Side-chain replacements in a minibinder against a Nocardia enzyme

The target is a PPOX class probable F420-dependent enzyme from Nocardia.

Target sequence: MALTLQERQEFLAQPHIGALAVAVAPDRAPLNVPIWYQYEPGGELWILTGVESVKLRRLRDAGRFSLMAQVLEPTVRYVTAEGPITRVEPMTDAMHREMAARYLPPDKVDPYLKFAESHGDQVAVFMRPEKWLSADLGDLSELG

Starting minibinder: MTVEEAIEKRDALDRELSEEVKKVPGVTKEDVEWYNLAKLHPMNVFGHYDDFDPTVDEVIHDMRLLKDFYQFFVDLQQQ

This is the structural model for those sequences.
């Protein structure tokens, strides 16, 4: 059963581990890796990456990416959003804190941000969701 | 050294440090789970765990990053 637009947006607003997919080359499968992401319903989806990463070069070359997230409880569900990259901006301290606070326990956020200060510059890559896939596959406990 | 040999050394170090985390005084099962899940983010953002074709120097950098993240975890446990 497909999710409504509101349900898809609310699903991605939760801090699931995303699967980033980005095109590489005609003779290579897409790069497909786990990633932290931020999303607010109705807004753009964004990720952080290092300024010199291969991931960033692939994102710039492709001009778009796909993100899927899934859960197994209370029902088996997934949502995929894909669309064009709209902007790439230097990561601010506020963006970094927002992302860390989404995925880390509260008492680990400040220590992690301090750890991260010594490990290089990052950018935020923003995508406008234009196409959606989703399904709710039900409660697996009903399958017996 | 070849890149394949460097990756093997990096992966062996990662396994070794994952075992050492369990021995840190006061660490819980939840802390070990957190260490393993959280580690992937900095290894992808600052390192090359999400690159199919890293150079030897990039893999050596990953090994330093693994040690830095392990030390970050140890430092948290001592507070």
């Amino acid at each position: 059963m497909a999710l409504t637009l509101q349900e898809r947006q609310e699903f991605l607003a939760q801090p699931h581990i995303g699967a980033l997919a980005v095109a590489v080359a005609p003779d290579r499968a897409p790069l497909n890796v786990p990633i932290w992401y931020q999303y607010e319903p109705g807004g753009e989806l964004w990720i952080l990456t290092g300024v010199e990463s291969v991931k960033l070069r692939r994102l710039r070359d492709a001009g778009r990416f796909s993100l899927m997230a899934q859960v197994l409880e209370p029902t088996v569900r997934y949502v995929t959003a894909e669309g064009p990259i709209t902007r790439v901006e230097p990561m601010t301290d506020a963006m970094h804190r927002e992302m860390a606070a989404r995925y880390l326990p509260p008492d680990k956020v400040d220590p992690y941000l301090k750890f991260a200060e010594s490990h290089g510059d990052q950018v935020a890559v923003f995508m406008r969701p234009e196409k959606w896939l989703s399904a709710d596959l039900g409660d697996l406990s009903e399958l017996g | 050294m070849t890149v394949e040999e460097a990756i093997e050394k990096r992966d062996a170090l990662d396994r070794e440090l994952s075992e050492e985390v369990k021995k840190v005084p006061g660490v819980t099962k939840e802390d070990v789970e957190w260490y393993n899940l959280a580690k992937l983010h900095p290894m992808n953002v600052f390192g090359h765990y999400d690159d199919f074709d890293p150079t030897v120097d990039e893999v050596i950098h990953d090994m330093r990053l693994l040690k830095d993240f392990y030390q970050f975890f140890v430092d948290l446990q001592q507070q």

All structures and binding effects here are computed, and only experiments could confirm them.

1. If V45Y/D68Q were made, would binding suffer? The binder's Val45, in helix 2, rests against the target's Thr49 and Gln122 and shares a backbone hydrogen bond with Gly50. Its Asp68, in helix 3, hydrogen-bonds to the target's His119. Prediction: Yes, binding would suffer. Gln68 keeps its bond, but Tyr45 trades valine's contacts for the target's Ile35, Leu48 and Trp36 backbone. The ring may be too large for valine's spot.

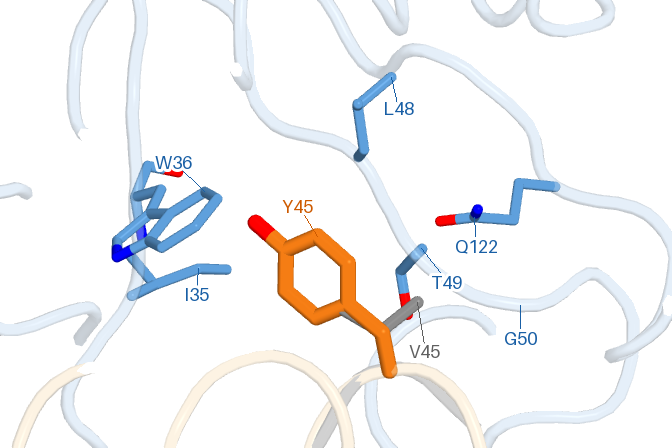
V45Y near the target's Ile35, Trp36 and Gly50, with the old side chain gray, the new one orange and target residues blue. Only one of the repeated predictions is pictured each time, with dashes for its possible hydrogen bonds; the text counts only contacts that most of the models share.

2. Does L40I/V45L make the starting design a weaker binder? Leu40 lies against the target's Pro34, and Val45 bonds to its Gly50. Prediction: Yes, weaker. Ile40 only grazes Pro34, while Leu45 adds the target's Leu48 but loses the backbone bond. Both positions stay hydrophobic, so shape probably matters.

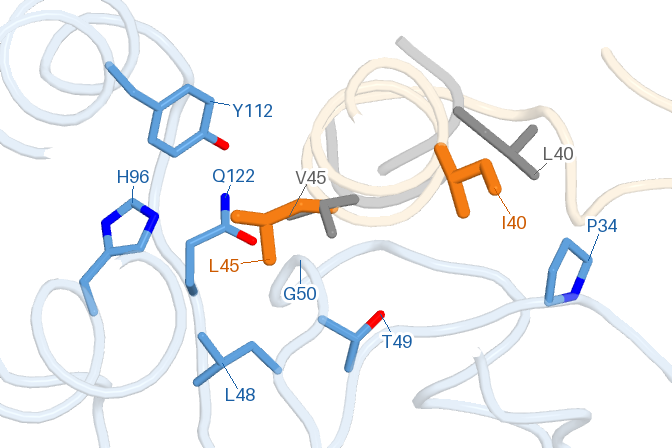
L40I/V45L with the target's Pro34, Leu48, Thr49 and Gly50.

3. What happens to affinity when N44E/D68E is introduced? Asn44 hydrogen-bonds to the backbone of the target's Pro34 and, through its own backbone, to Lys55. Asp68 bonds to the target's His119. Prediction: Affinity holds about steady. Glu44 swaps the Pro34 bond for a salt bridge with Lys55, perhaps an even trade, and Glu68 still reaches His119.

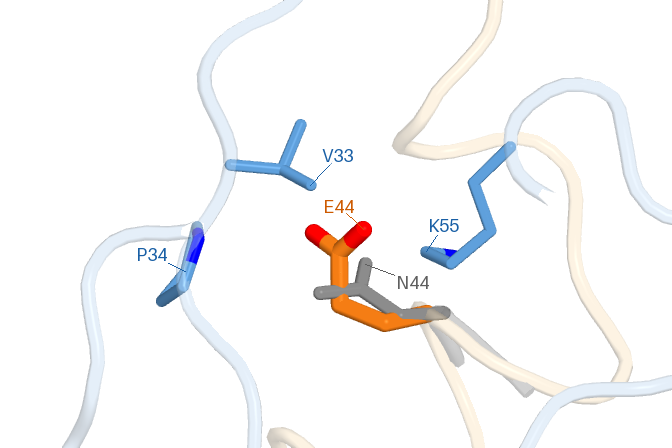
N44E beside the target's Val33, Pro34 and Lys55.

4. Would D31Q/D53N/F72Y/L76V hurt binding? Asp31 has no lasting contact, and Asp53 brushes the target's Arg28. In helix 3, Phe72 covers the target's Pro111, Tyr112 and Phe115, and Leu76 meets Pro111. Prediction: Yes, it would. Gln31 and Asn53 make no stable contact, but Tyr72 and Val76 keep the old partners and add the target's Lys108. The contacts leave the drop unexplained.

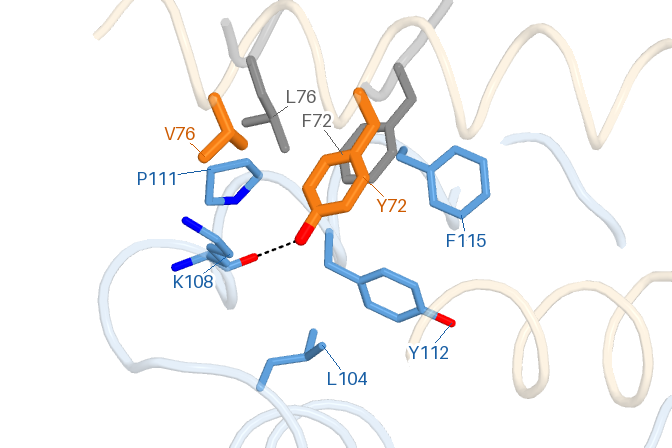
F72Y/L76V with the target's Lys108, Pro111, Tyr112 and Phe115.

5. Is the W34Y/H41V/D68V/F72Y mutant a weaker binder? Trp34 lies across the target's Leu104, Pro105 and Lys108. His41 touches the target's Trp36, Asp68 its His119, and Phe72 its patch around Phe115. Prediction: Yes, far weaker. No reliable bound arrangement emerges, so no single replacement can be blamed.

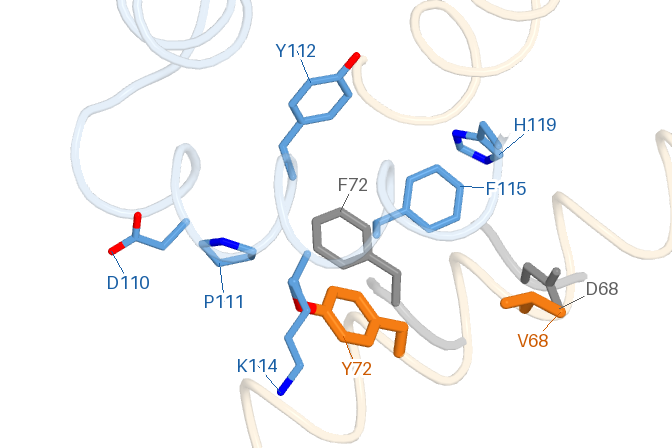
D68V/F72Y with the target's Pro111, Tyr112, Phe115 and His119.

6. How does affinity respond to N44M/F52K? Asn44 bonds to the target's Pro34 and Lys55, while Phe52, in the loop after helix 2, leans on the target's Leu31. Prediction: Affinity falls sharply. Met44 replaces the Pro34 bond with packing on the target's Val33 and Pro34. Lys52 leaves Leu31 and sits near the target's Arg28, where like charges probably repel.

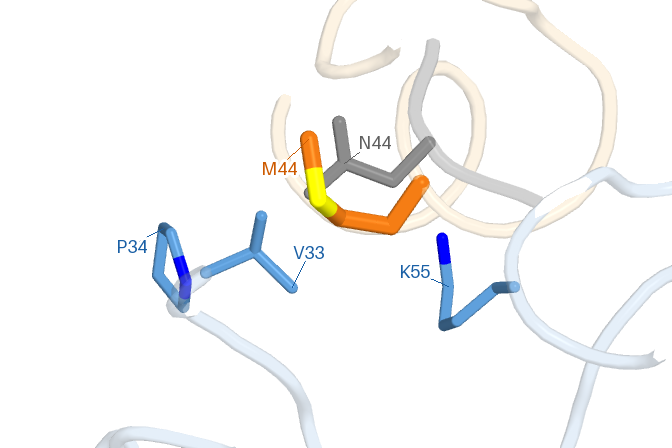
N44M beside the target's Val33, Pro34 and Lys55.

7. If D31W/W34E/V45Q/D51F were made, would binding suffer? Asp31 has no regular partner, Trp34 covers the target's Leu104, Pro105 and Lys108, Val45 bonds to its Gly50, and Asp51 touches its Val54. Prediction: Yes, badly. Glu34 forms a salt bridge with Lys108, and Gln45 bonds to the target's Leu48 backbone and Gln122. Neither Trp31 nor Phe51 finds a partner. The new polar links apparently cannot repay the lost packing and Gly50 bond.

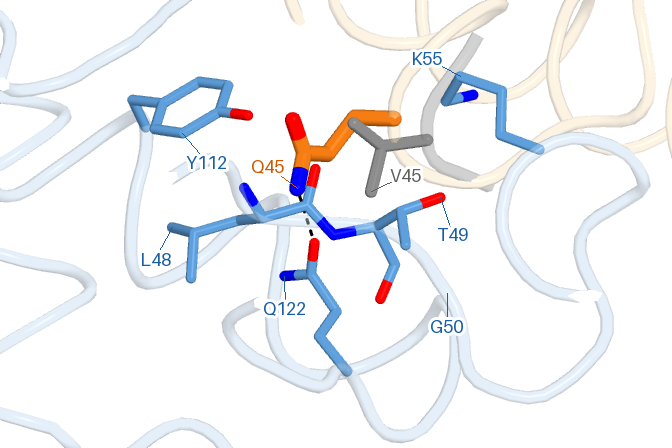
V45Q among the target's Leu48, Thr49, Gly50 and Gln122.

8. Does F52M/D53A weaken the binder? Phe52 rests on the target's Leu31, and Asp53 skims its Arg28. Prediction: Yes, it does. Met52 leaves Leu31 and only grazes Arg28, and Ala53 holds no contact. The loop likely loses some grip with nothing gained elsewhere.

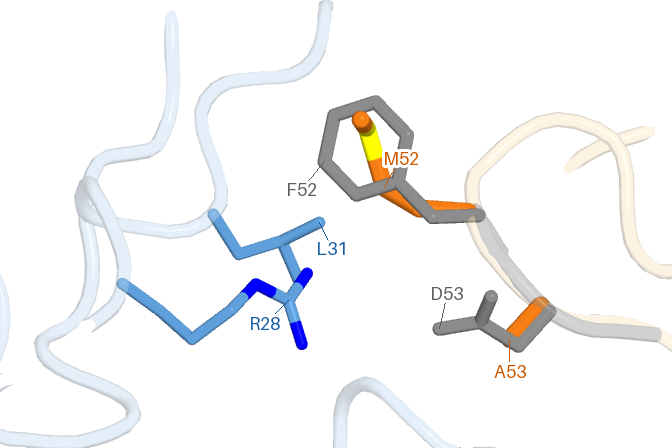
F52M/D53A near the target's Arg28 and Leu31.

9. What happens to affinity with V27A/N44S? Val27 sits in a loop with no regular target contact, and Asn44 bonds to the target's Pro34 and Lys55. Prediction: Affinity rises, and this mutant becomes the running best. Ser44 gives up Pro34 but holds Lys55 through both backbone and side chain. Ala27 also lacks a partner, so the short hydroxyl is the likelier cause, though it is not tested alone.

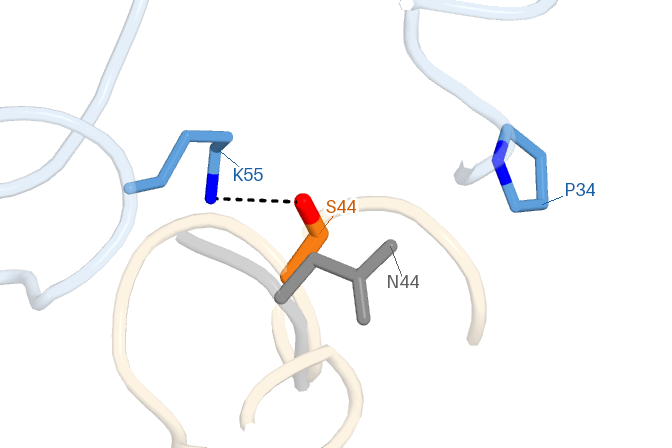
N44S with the target's Pro34 and Lys55.

10. Would binding suffer if L40Y/L65K were added to the running best? Leu40 now touches the target's Ile17 and Pro34, and Leu65 its His119. Prediction: Yes, it would, and both leucines stay. Lys65 still meets His119, but Tyr40 loses Ile17. The binder's Trp34 and His41 also lose the target's Pro105 and Tyr112, respectively, suggesting that the ring nudges helix 2.

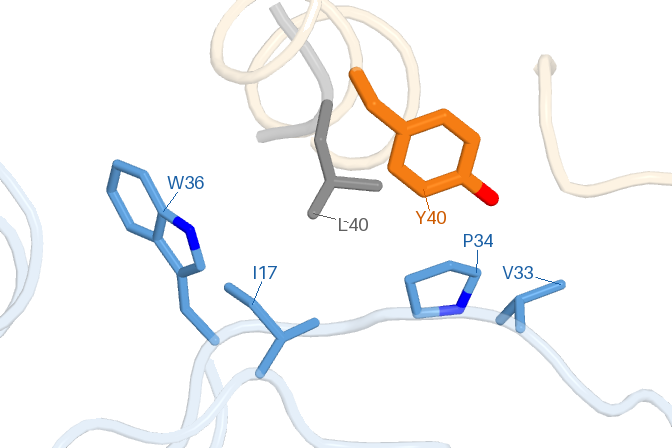
L40Y near the target's Ile17, Pro34 and Trp36.

11. Does W34D/V45F/D51M/L76Q make a weaker binder? Trp34 covers the target's Leu104, Pro105 and Lys108, Val45 bonds to its Gly50, Asp51 meets its Val54, and Leu76 its Lys108 and Pro111. Prediction: Yes, much weaker. Met51 keeps Val54 and Gln76 keeps Pro111, but Asp34 has only a salt bridge to Lys108. Phe45 loses the backbone bond and merely skims its neighbors. Again, charge seems a poor substitute for tryptophan's surface, and a ring a poor fit at 45.

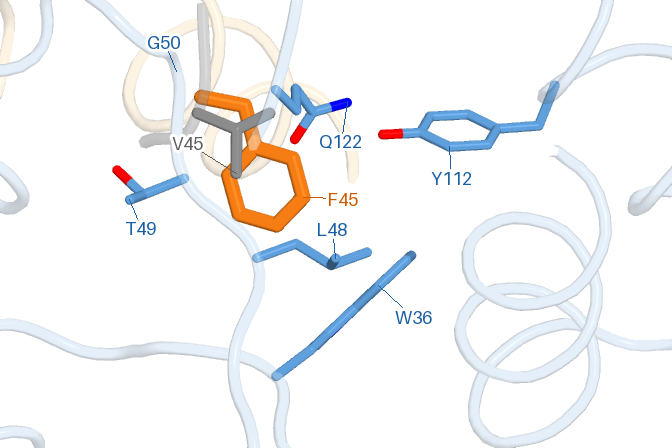
V45F among the target's Trp36, Leu48, Gly50 and Gln122.

12. What does P42F/F52P do to affinity? Pro42, in helix 2, now only brushes the target's Tyr112 and Phe115, while Phe52 rests on its Leu31. Prediction: Affinity rises, giving a new running best. Phe42 settles against the target's Tyr112, Phe115 and His119, whereas Pro52 just grazes its Arg28 and Leu31. Filling the aromatic patch probably outweighs the looser loop contact.

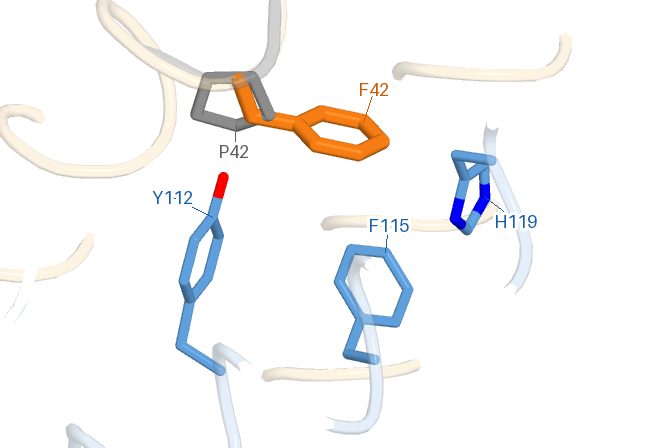
P42F with the target's Tyr112, Phe115 and His119.

13. If E30K/L37F/F42W/D50T were made, would binding suffer? Glu30 has no regular partner. Leu37 touches the target's Ile17, Trp36 and Tyr103, Phe42 fills its aromatic patch, and Asp50 touches its Val33 and forms a salt bridge with Lys55. Prediction: Yes, severely. Lys30 stays unengaged, Phe37 keeps leucine's partners, and Trp42 adds the target's Ala116. However, Thr50 offers Lys55 only a hydrogen bond, and the binder's Ser44 loses its side-chain bond there. A weaker hold on that lysine may explain the fall.

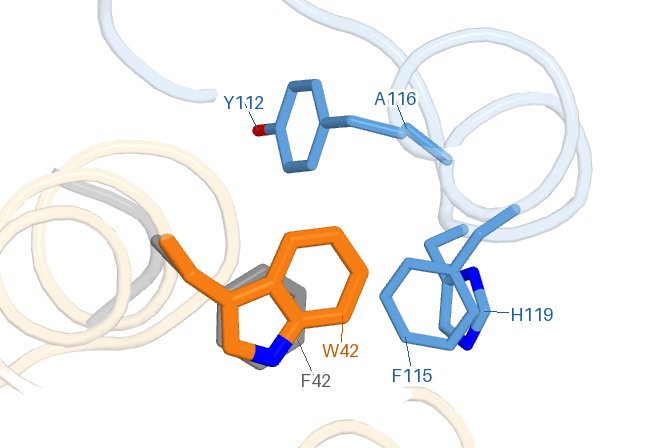
F42W with the target's Tyr112, Phe115, Ala116 and His119.

14. Does L37E/S44P/F46Y/D51S weaken the running best? Leu37 touches the target's Ile17, Trp36 and Tyr103, Ser44 holds its Lys55, Phe46 lies on its His119, Gly120 and Gln122, and Asp51 meets its Val54. Prediction: Yes, greatly. Tyr46 gains a bond to Gln122, and Glu37 one to Trp36 while losing Tyr103. Ser51 nearly leaves Val54. Pro44 lacks serine's hydroxyl and may distort the helix, since the binder's Val45 loses its bond to the target's Gly50.

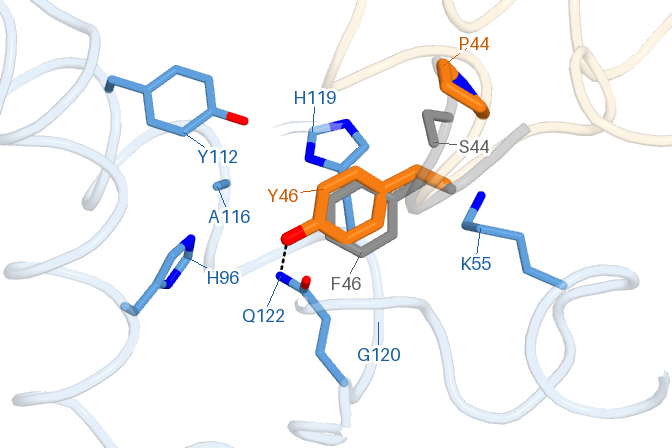
S44P/F46Y with the target's Lys55, His119, Gly120 and Gln122.

15. What happens to affinity when F42L/D50N/F69L/L76F is introduced? Phe42 spans the target's Tyr112, Phe115 and His119, and Phe69 the first two of these. Asp50 pairs with the target's Lys55, and Leu76 touches its Pro111. Prediction: Affinity falls steeply. Phe76 adds the target's Lys108, but Leu42 and Leu69 reach only Phe115, and Asn50 reduces the salt bridge to a hydrogen bond. Lost aromatic packing and lost charge are both plausible causes.

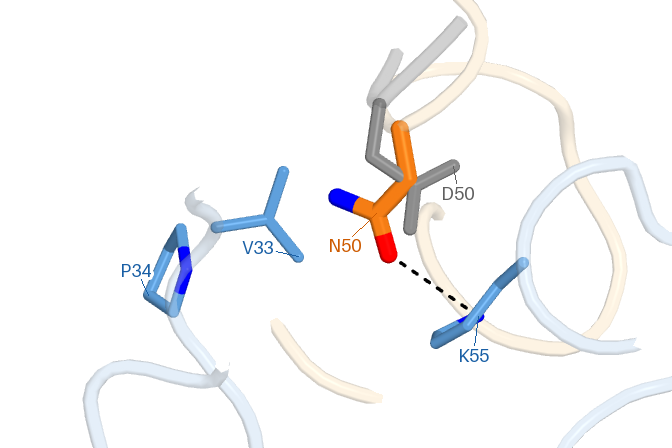
D50N near the target's Val33, Pro34 and Lys55.

16. Would W34Y/L40K/V45I/P52G cost binding strength? Trp34 touches the target's Pro105 and Lys108, and Leu40 its Pro34. Val45 meets the target's Thr49, Gly50 and Gln122, and Pro52 skims its Arg28 and Leu31. Prediction: Yes, a great deal. Tyr34 trades Pro105 for the target's Leu104, Ile45 keeps the Gly50 bond but loses Thr49, and Lys40 and Gly52 disengage. Several losses of hydrophobic contact probably add up.

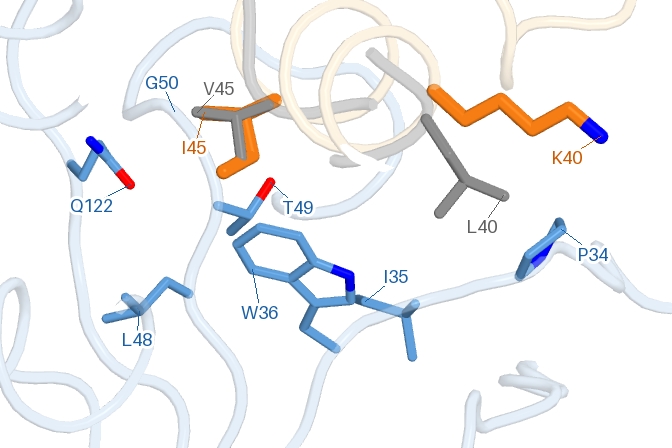
L40K/V45I with the target's Pro34, Thr49, Gly50 and Gln122.

17. Is the L37K/L76A mutant a weaker binder? Leu37 touches the target's Ile17, Trp36 and Tyr103, and Leu76 its Pro111. Prediction: No, binding is about the same, and the running best stands. Lys37 still lies against Ile17 and Tyr103, presumably using its hydrocarbon stem. Backbone hydrogen bonds from Lys37 and Ala76 to the target's Trp36 and Lys108, respectively, may offset the lost packing.

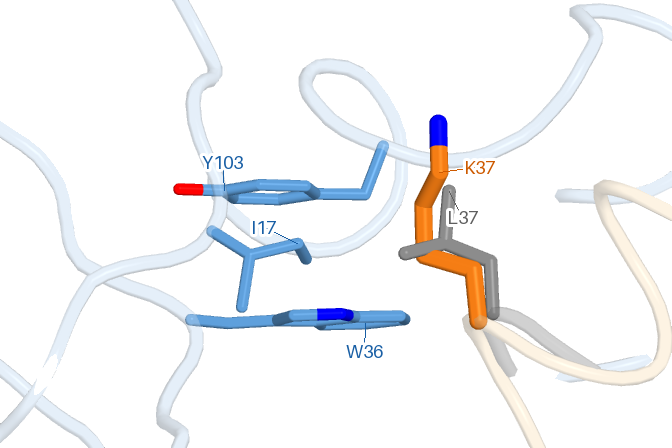
L37K among the target's Ile17, Trp36 and Tyr103.

18. What happens to affinity with D51N/P52W/M63I/F69L? Asp51 touches the target's Val54, Pro52 grazes its Arg28 and Leu31, and Phe69 meets its Tyr112 and Phe115. Met63 has no lasting contact. Prediction: Affinity rises, and the mutant becomes the running best. Asn51 keeps Val54, Ile63 stays unengaged, and Leu69 keeps only Phe115. Trp52 spreads over the target's Val24, Arg28 and Leu31, making its broad ring the likeliest contributor, though no mutant isolates it.

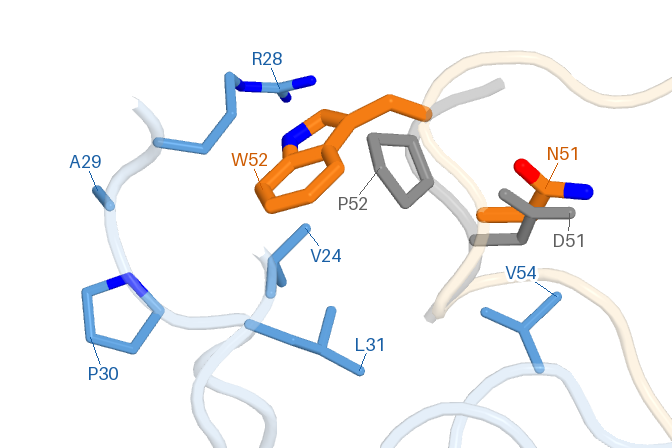
D51N/P52W with the target's Val24, Arg28, Leu31 and Val54.

That last mutant is the best overall, with a confidently modelled interface and far better predicted binding than the start. Relative to the starting design, it carries V27A/P42F/N44S/D51N/F52W/M63I/F69L.

Final minibinder: MTVEEAIEKRDALDRELSEEVKKVPGATKEDVEWYNLAKLHFMSVFGHYDNWDPTVDEVIHDIRLLKDLYQFFVDLQQQ

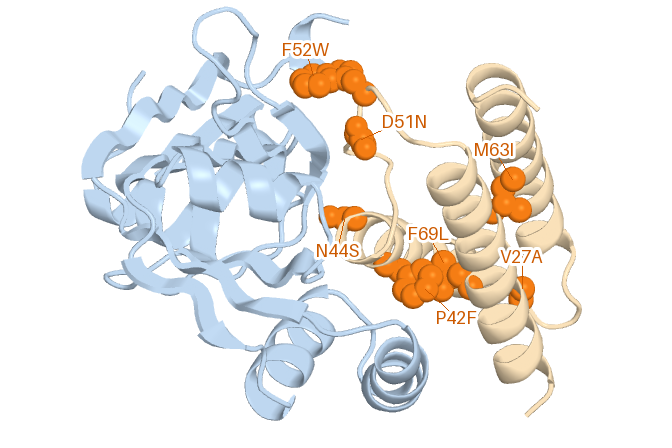
The whole final complex, with the target pale blue, the binder pale orange and side chains that differ from the start as orange spheres.

What does this target want? The predictions favor hydrophobic packing around a few well-placed polar links, although every mutant combines replacements, so individual roles are inferred. In helix 2, they favor Phe42 on the target's Tyr112, Phe115 and His119, and compact Val45 with its backbone bonded to the target's Gly50. They also favor keeping Trp34 by the target's Pro105 and Lys108, Leu40 on its Ile17 and Pro34, His41 on its Trp36, and Phe46 by its Gln122.

The target's Lys55 appears best served by a small hydroxyl at binder position 44 and a negative charge at 50. The loop favors a large aromatic at 52, over the target's Val24, Arg28 and Leu31. In helix 3, the favored design keeps Phe72 on the target's Pro111, Tyr112 and Phe115, and a hydrogen-bonding side chain at 68 for its His119. Binder positions 37, 69 and 76 allow some variation.

The predictions argue against anything larger than valine at 45, an acid at 34, proline at 44, a neutral residue at 50, and lysine at 40 or 52.